How does a binder hold on to a helical surface where positive charge sits right beside greasy side chains? Arginines and lysines are flexible and well hydrated, so pairing with them costs both freedom and water, while the hydrophobic residues among them need a cover of the right shape. That is the problem posed by our target, an ATP-cone domain-containing protein from Candidatus Naiadarchaeales.

Here is the target sequence: MNVLKRDRSTEAFSSSKLIRGCKRAGCTSTVAKIVAARVRKRAYNRISTSKIRKLAIATIRMYDSRSAKAFAGHKRH

And here is the starting nanobody: QVQLQESGGGLVQAGGSLRLSCAGSGRTSSLAIMAWFRQAPGKEREFVSSIDWSDGETVYRDSVKGRFTIARDNAANAVYLQMNSLKPEDTAVYYCAALDYLEAKVYWGQGTQVTVSS

Every structure and every verdict on binding here comes from computation, with no experimental measurement behind it. Residues are numbered sequentially along each chain, without an antibody numbering scheme.

In the starting model, the nanobody's CDR2 offers acids to the target's Arg38, Lys41 and Arg42. Its CDR3 lies against the helix running from Lys54 to Met62, and residues from CDR1 and the framework also gather around that methionine. A script makes the changes, always in the nanobody, and each candidate is compared with the parent, the best design so far.

We begin with Ile33 to Gly, Asp55 to Met, Tyr101 to Trp and Val106 to Ile. Together they are predicted to be strongly deleterious. No reliable complex emerges, so we can reason only from the old contacts. Glycine removes the side chain covering the target's Arg38 and Met62, and methionine cannot form the salt bridge to Lys41. The two larger CDR3 residues may add crowding.

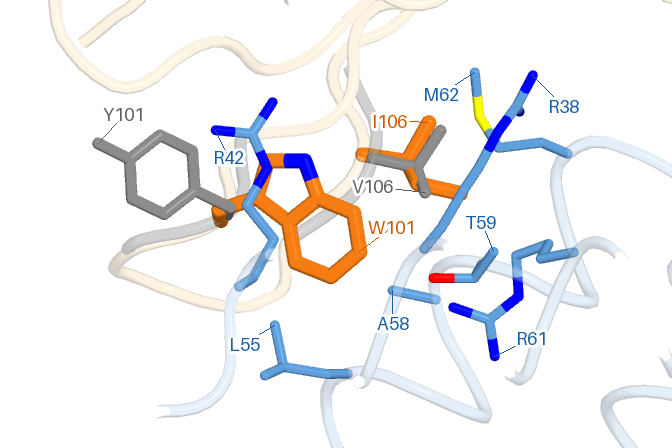
Tyr101 to Trp and Val106 to Ile, with old side chains in gray, new ones in orange and target residues, including Arg42, Ala58 and Met62, in blue. These views use one predicted model apiece and draw its polar contacts as dashes; the text counts only contacts that most of the models share.

Next come Ile33 to Val, Leu99 to Ala, Glu103 to Asp and Lys105 to Asp. This candidate is far inferior by the score, and its placement is uncertain. Glu103 and Lys105 only graze the target, whereas Ile33 and Leu99 both rest on its Met62, so shortening that pair is the likelier cost.

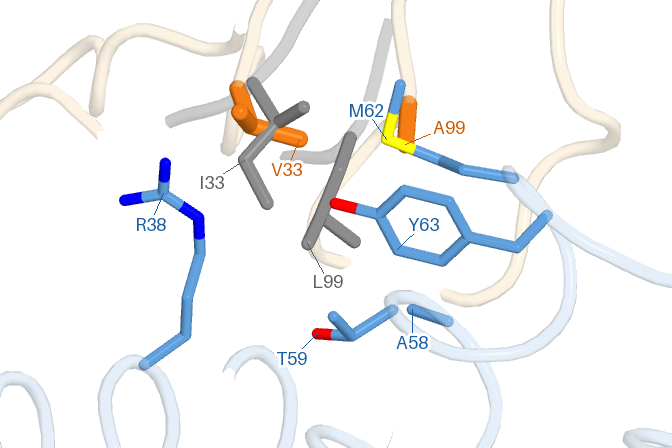
Ile33 to Val and Leu99 to Ala, near the target's Arg38, Thr59 and Met62.

What about Val59 to Tyr with Val106 to Phe? The pair is predicted to be highly deleterious, with no dependable binding mode. In the parent, Val59 meets the target's Ile34 and Tyr63, and Val106 meets its Ala58, Arg61 and Met62. Either space may be too tight for a ring.

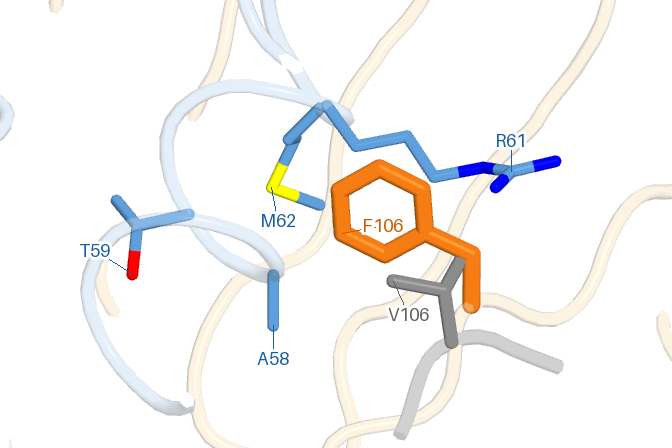
Val106 to Phe, beside the target's Ala58, Arg61 and Met62.

Now take Asp55 to Gln and Ala97 to Tyr. The score puts this candidate far below the parent, and the docking is unresolved. Glutamine gives up the charge that pairs with the target's Lys41, while tyrosine brings a large ring where a methyl group touches Met62. Either could be responsible.

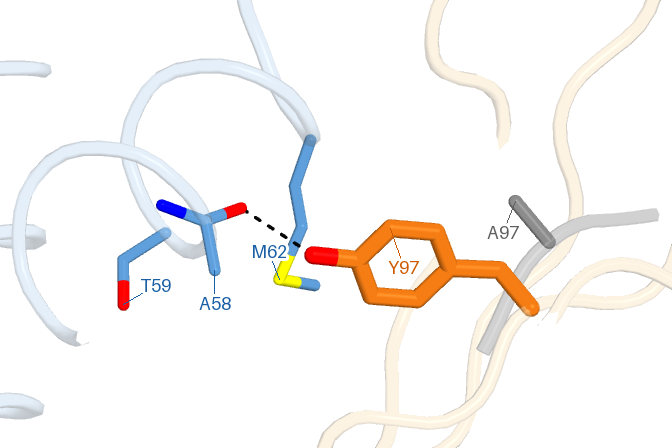
Ala97 to Tyr, with the target's Ala58, Thr59 and Met62.

Asp55 to Glu with Ala104 to Ile is predicted to be neutral. Glutamate keeps the salt bridge to the target's Lys41 and also lies against that side chain. Isoleucine touches the target's Lys54 and Leu55, just as alanine does. Elsewhere, the nanobody's Ala32 loses its backbone hydrogen bond to Arg42 on the target. The extra bulk seems to be accommodated without profit, and we keep the parent.

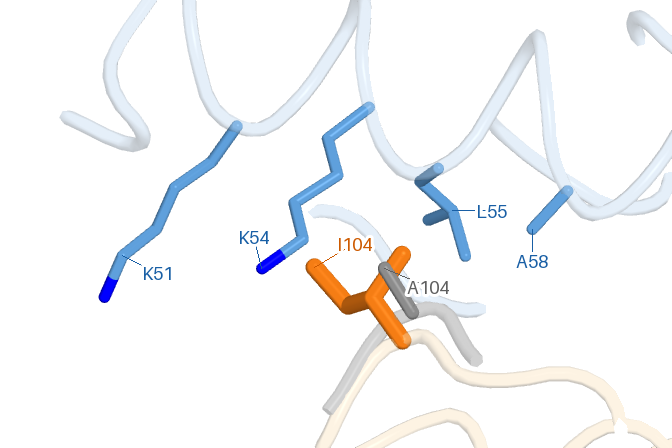
Ala104 to Ile, among the target's Lys51, Lys54, Leu55 and Ala58.

The next candidate combines Ser50 to Val, Glu57 to Trp, Leu102 to Gln and Val106 to Tyr. It is much inferior by the score and yields no trustworthy structure. The new side chains cannot reproduce Ser50's hydrogen bond to the target's Tyr63 or Glu57's salt bridge to Arg38, and a ring again replaces the compact Val106. We cannot separate these effects.

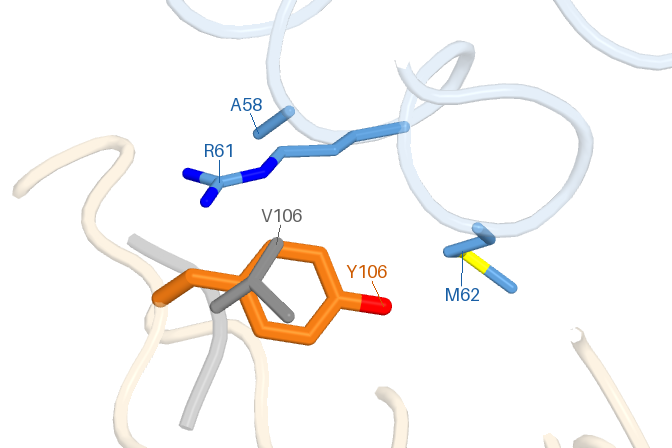
Val106 to Tyr, next to the target's Ala58, Arg61 and Met62.

Consider Ala32 to Ile and Ala104 to Pro, a pair predicted to be severely deleterious. Isoleucine lies against the target's Arg42 but lacks alanine's backbone hydrogen bond to it. Proline retains the target's Lys54 and Leu55 and adds Ala58. These contacts hardly explain the drop, since the neutral candidate loses the same hydrogen bond. Backbone strain is one possibility.

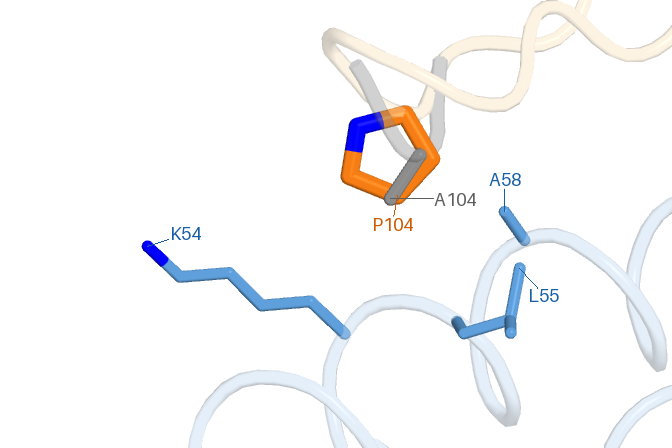
Ala104 to Pro, alongside the target's Lys54, Leu55 and Ala58.

With Ile33 to Tyr and Leu99 to Ala, the candidate is far inferior by the score. The complex cannot be modelled with confidence. Alanine is probably too short to span the target's Ala58, Thr59 and Met62 as leucine does, and tyrosine may fit poorly against Arg38 and Met62.

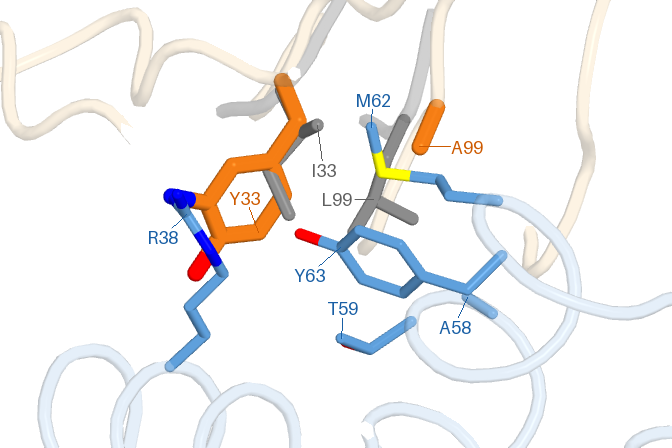
Ile33 to Tyr and Leu99 to Ala, around the target's Arg38, Thr59 and Met62.

We turn to Asp52 to Gly and Tyr101 to Gly. The predicted effect is strongly deleterious, and the nanobody finds no settled position. The parent's Asp52 pairs with the target's Arg38, Lys41 and Arg42 at once, while its Tyr101 leans on Arg42. Two glycines strip away both side chains and may also loosen the loops.

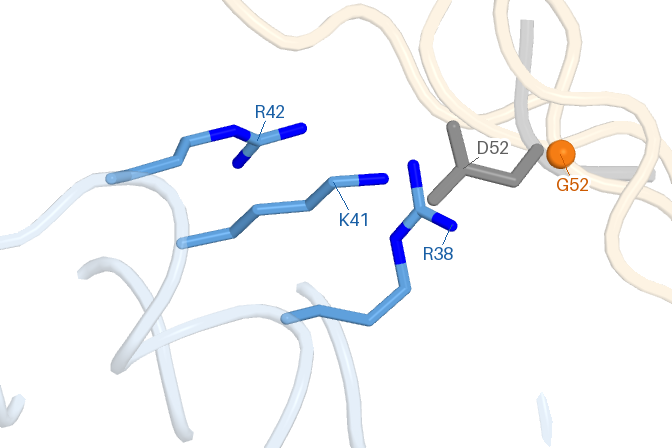
Asp52 to Gly, facing the target's Arg38, Lys41 and Arg42.

Now we have Ser54 to Trp, Glu57 to Leu, Ala97 to Pro and Leu102 to Tyr. This set is predicted to be beneficial, and it becomes the parent. Tryptophan trades a hydrogen bond to the target's Lys41 for packing on Lys41 and Arg42. Leucine gives up the salt bridge to Arg38 and only brushes it. Proline keeps the contact with Met62, and Tyr102 makes a backbone hydrogen bond to the target's Lys51, which Leu102 scarcely reaches.

Elsewhere, the nanobody's Phe37 gains contact with the target's Tyr63, while its Ala32 and Ser50 lose their hydrogen bonds. Proline may stiffen the base of CDR3, but no single change can claim the gain.

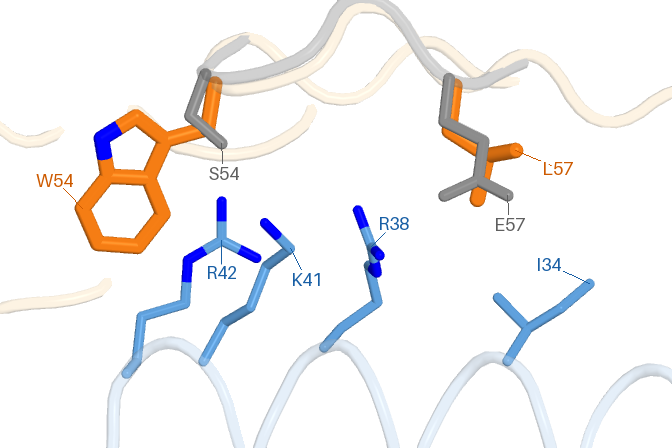
Ser54 to Trp and Glu57 to Leu, by the target's Ile34, Arg38, Lys41 and Arg42.

On this new parent, Ile33 to Glu and Trp54 to Glu are predicted to be neutral. Glu33 still packs against the target's Arg38 and Met62, adding a salt bridge to Arg38 and a hydrogen bond to Tyr63. Glu54 has little of tryptophan's contact with Lys41 and Arg42. The nanobody's Ala32 and Ser50 regain their hydrogen bonds, and its Asp52 picks up the target's Lys41 while Asp55 lets go of Arg38. The cost of burying charge may offset the new bonds. The parent stays.

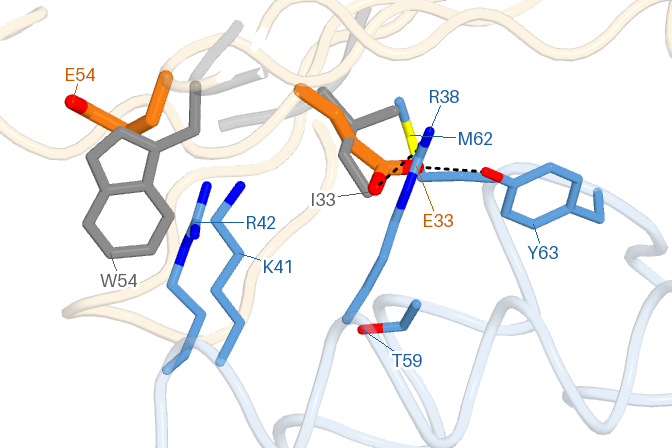
Ile33 to Glu and Trp54 to Glu, near the target's Arg38, Lys41, Arg42, Met62 and Tyr63.

Then come Trp54 to Ser and Tyr102 to Val. The candidate is superior by the score, so we carry both forward. The restored serine now hydrogen-bonds to the target's Arg42, and valine keeps the bond to Lys51, which uses the backbone and needs no ring. Neither aromatic side chain, it seems, is required for the earlier gain.

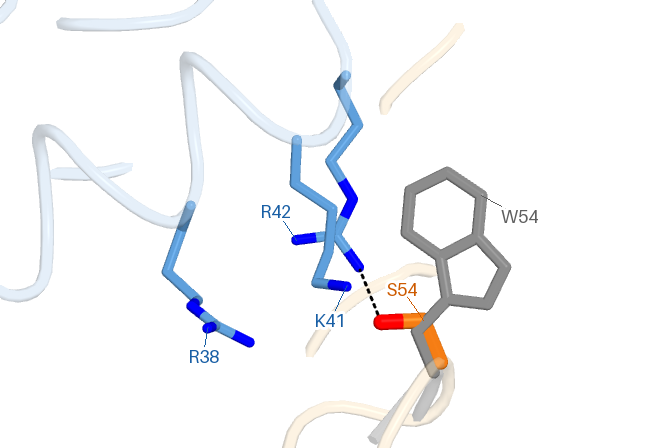
Trp54 to Ser, with the target's Arg38, Lys41 and Arg42.

Against this parent, Ile33 to Ala with Leu99 to Ala is predicted to be heavily deleterious. No credible complex forms in the model. Both original side chains touch the target's Met62, and two methyl groups would probably leave it poorly covered.

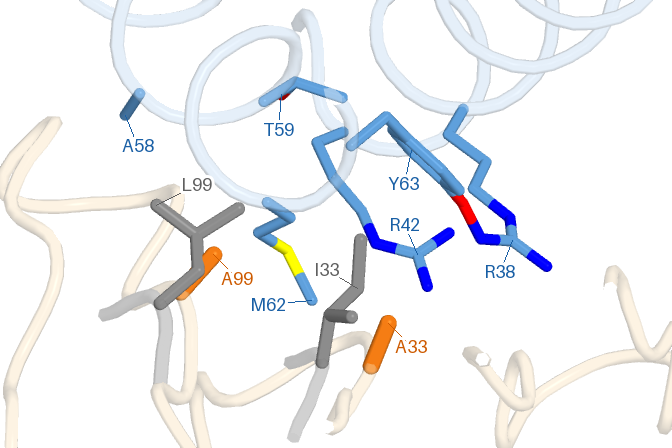
Ile33 to Ala and Leu99 to Ala, near the target's Arg38, Ala58, Thr59 and Met62.

Ser50 to Val and Val106 to Thr give a candidate far inferior by the score. Val50 packs on the target's Met62 and Tyr63, more contact than serine makes. But Thr106 loses Ala58 and only skims Arg61 and Met62. The nanobody's Ser54 and Leu57 gain contacts, while its Ile33, Phe37 and Glu44 lose theirs with the target's Arg38, Tyr63 and Arg66, respectively. A hydroxyl may be unwelcome at 106, or Val50 may nudge the whole interface.

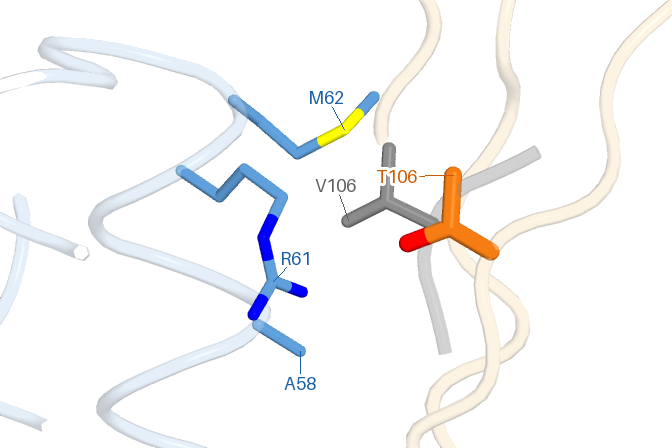
Val106 to Thr, against the target's Ala58, Arg61 and Met62.

Next we try Ala35 to Met, Leu99 to Val, Tyr101 to Phe and Val102 to Trp. The combination is predicted to be very deleterious, and its pose is in doubt. Methionine adds bulk where alanine just reaches the target's Met62, and valine shortens Leu99's reach toward the same residue. Either might spoil the fit, as might the altered rings in CDR3.

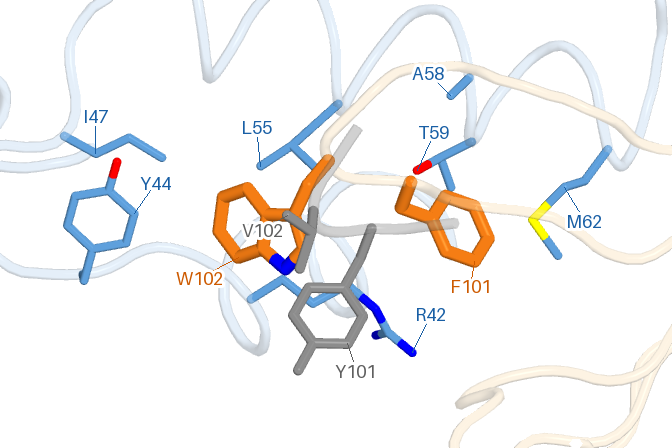
Tyr101 to Phe and Val102 to Trp, with the target's Arg42, Tyr44, Ile47 and Leu55.

How about Ile33 to Ala with Ser54 to Gly? By the score, this is greatly inferior. Alanine hardly reaches the target's Arg38 and Met62, and glycine loses the hydrogen bond to Arg42. The nanobody's Phe47 gains contact with Met62 on the target, but its acids slip: Asp52 swaps Arg42 for Lys41, and Asp55 releases Arg38. With Leu99 intact, these two truncations are still enough for a large predicted loss.

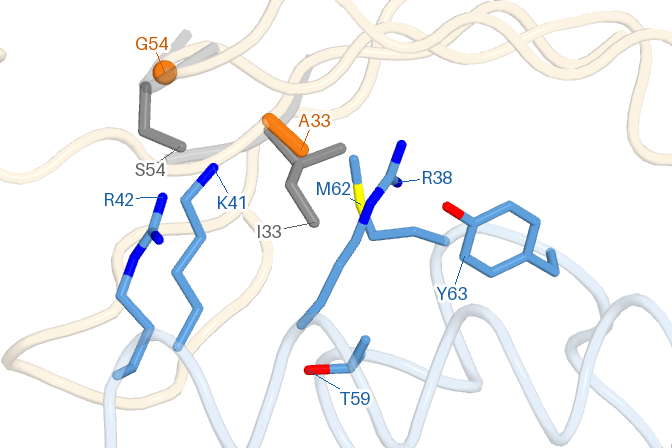
Ile33 to Ala and Ser54 to Gly, beside the target's Arg38, Lys41, Arg42 and Met62.

Another candidate carries Ile33 to Pro, Ser50 to Leu, Asp55 to Tyr and Pro97 to Val. It is predicted to be strongly deleterious. Pro33 and Val97 preserve their predecessors' contacts, and Leu50 settles against the target's Met62 and Tyr63. Tyr55, however, exchanges salt bridges with the target's Arg38 and Lys41 for packing on Ala37 and Arg38. The nanobody's Tyr101 gains a hydrogen bond, but its Phe37 and Glu44 lose the target's Tyr63 and Arg66, as they do with Val50. Lost charge pairing and crowding at 50 are both plausible causes.

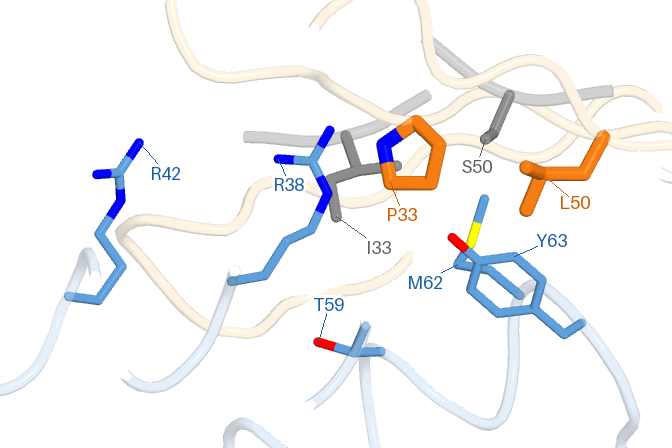
Ile33 to Pro and Ser50 to Leu, around the target's Arg38, Met62 and Tyr63.

Now take Leu99 to Thr and Ala104 to Val. The result is far inferior by the score. Threonine keeps only the target's Met62, losing Ala58 and Thr59, while valine adds Lys51 to its contacts with Lys54 and Leu55. The nanobody's Tyr101 now reaches the target's Leu55 and Thr59, and its Ser54 and Val102 lose their hydrogen bonds. Because isoleucine at 104 appears in a neutral candidate, suspicion falls mainly on the loss of leucine.

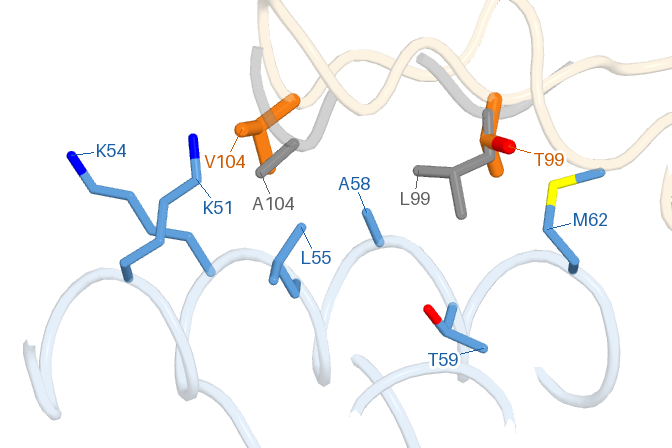
Ala104 to Val and Leu99 to Thr, along the target's Lys54, Leu55, Ala58, Thr59 and Met62.

The best design overall is therefore the parent produced by Trp54 to Ser and Tyr102 to Val. It is far superior to the start by the score, with a confidently modelled interface, and its net changes are Glu57 to Leu, Ala97 to Pro and Leu102 to Val.

Here is its sequence: QVQLQESGGGLVQAGGSLRLSCAGSGRTSSLAIMAWFRQAPGKEREFVSSIDWSDGLTVYRDSVKGRFTIARDNAANAVYLQMNSLKPEDTAVYYCPALDYVEAKVYWGQGTQVTVSS

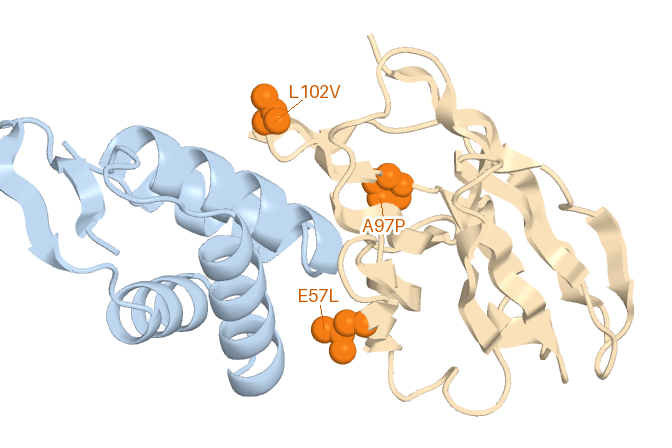
The whole final complex, with the target in pale blue, the nanobody in pale orange and the side chains that differ from the start as orange spheres.

So what does this target want? The predictions favor a close-fitting, mostly hydrophobic cover for its Met62 and Tyr63, built from the nanobody's Ile33, Phe37, Phe47, Val59, Pro97, Leu99 and Val106. Every candidate that replaces Leu99 or Val106 scores far lower, though always with other changes present. Position 33 seems to need a medium-sized side chain, with glutamate the only replacement seen in a neutral candidate.

For the target's Arg38, Lys41 and Arg42, the predictions favor acids at nanobody positions 52 and 55, with serine at 54 and tyrosine at 101. The acid at 57 appears dispensable. At the edges, the nanobody's Glu44 pairs with the target's Arg66, the backbone of Val102 bonds to Lys51, and alanine at 104 suffices against Lys54 and Leu55.

The predictions argue against shrinking the side chains at 33 and 99, putting rings or a hydroxyl at 106, enlarging Ser50, and removing the charge at 52 or 55. On this surface, they favor a snug hydrophobic center with a few well-placed acids beside it.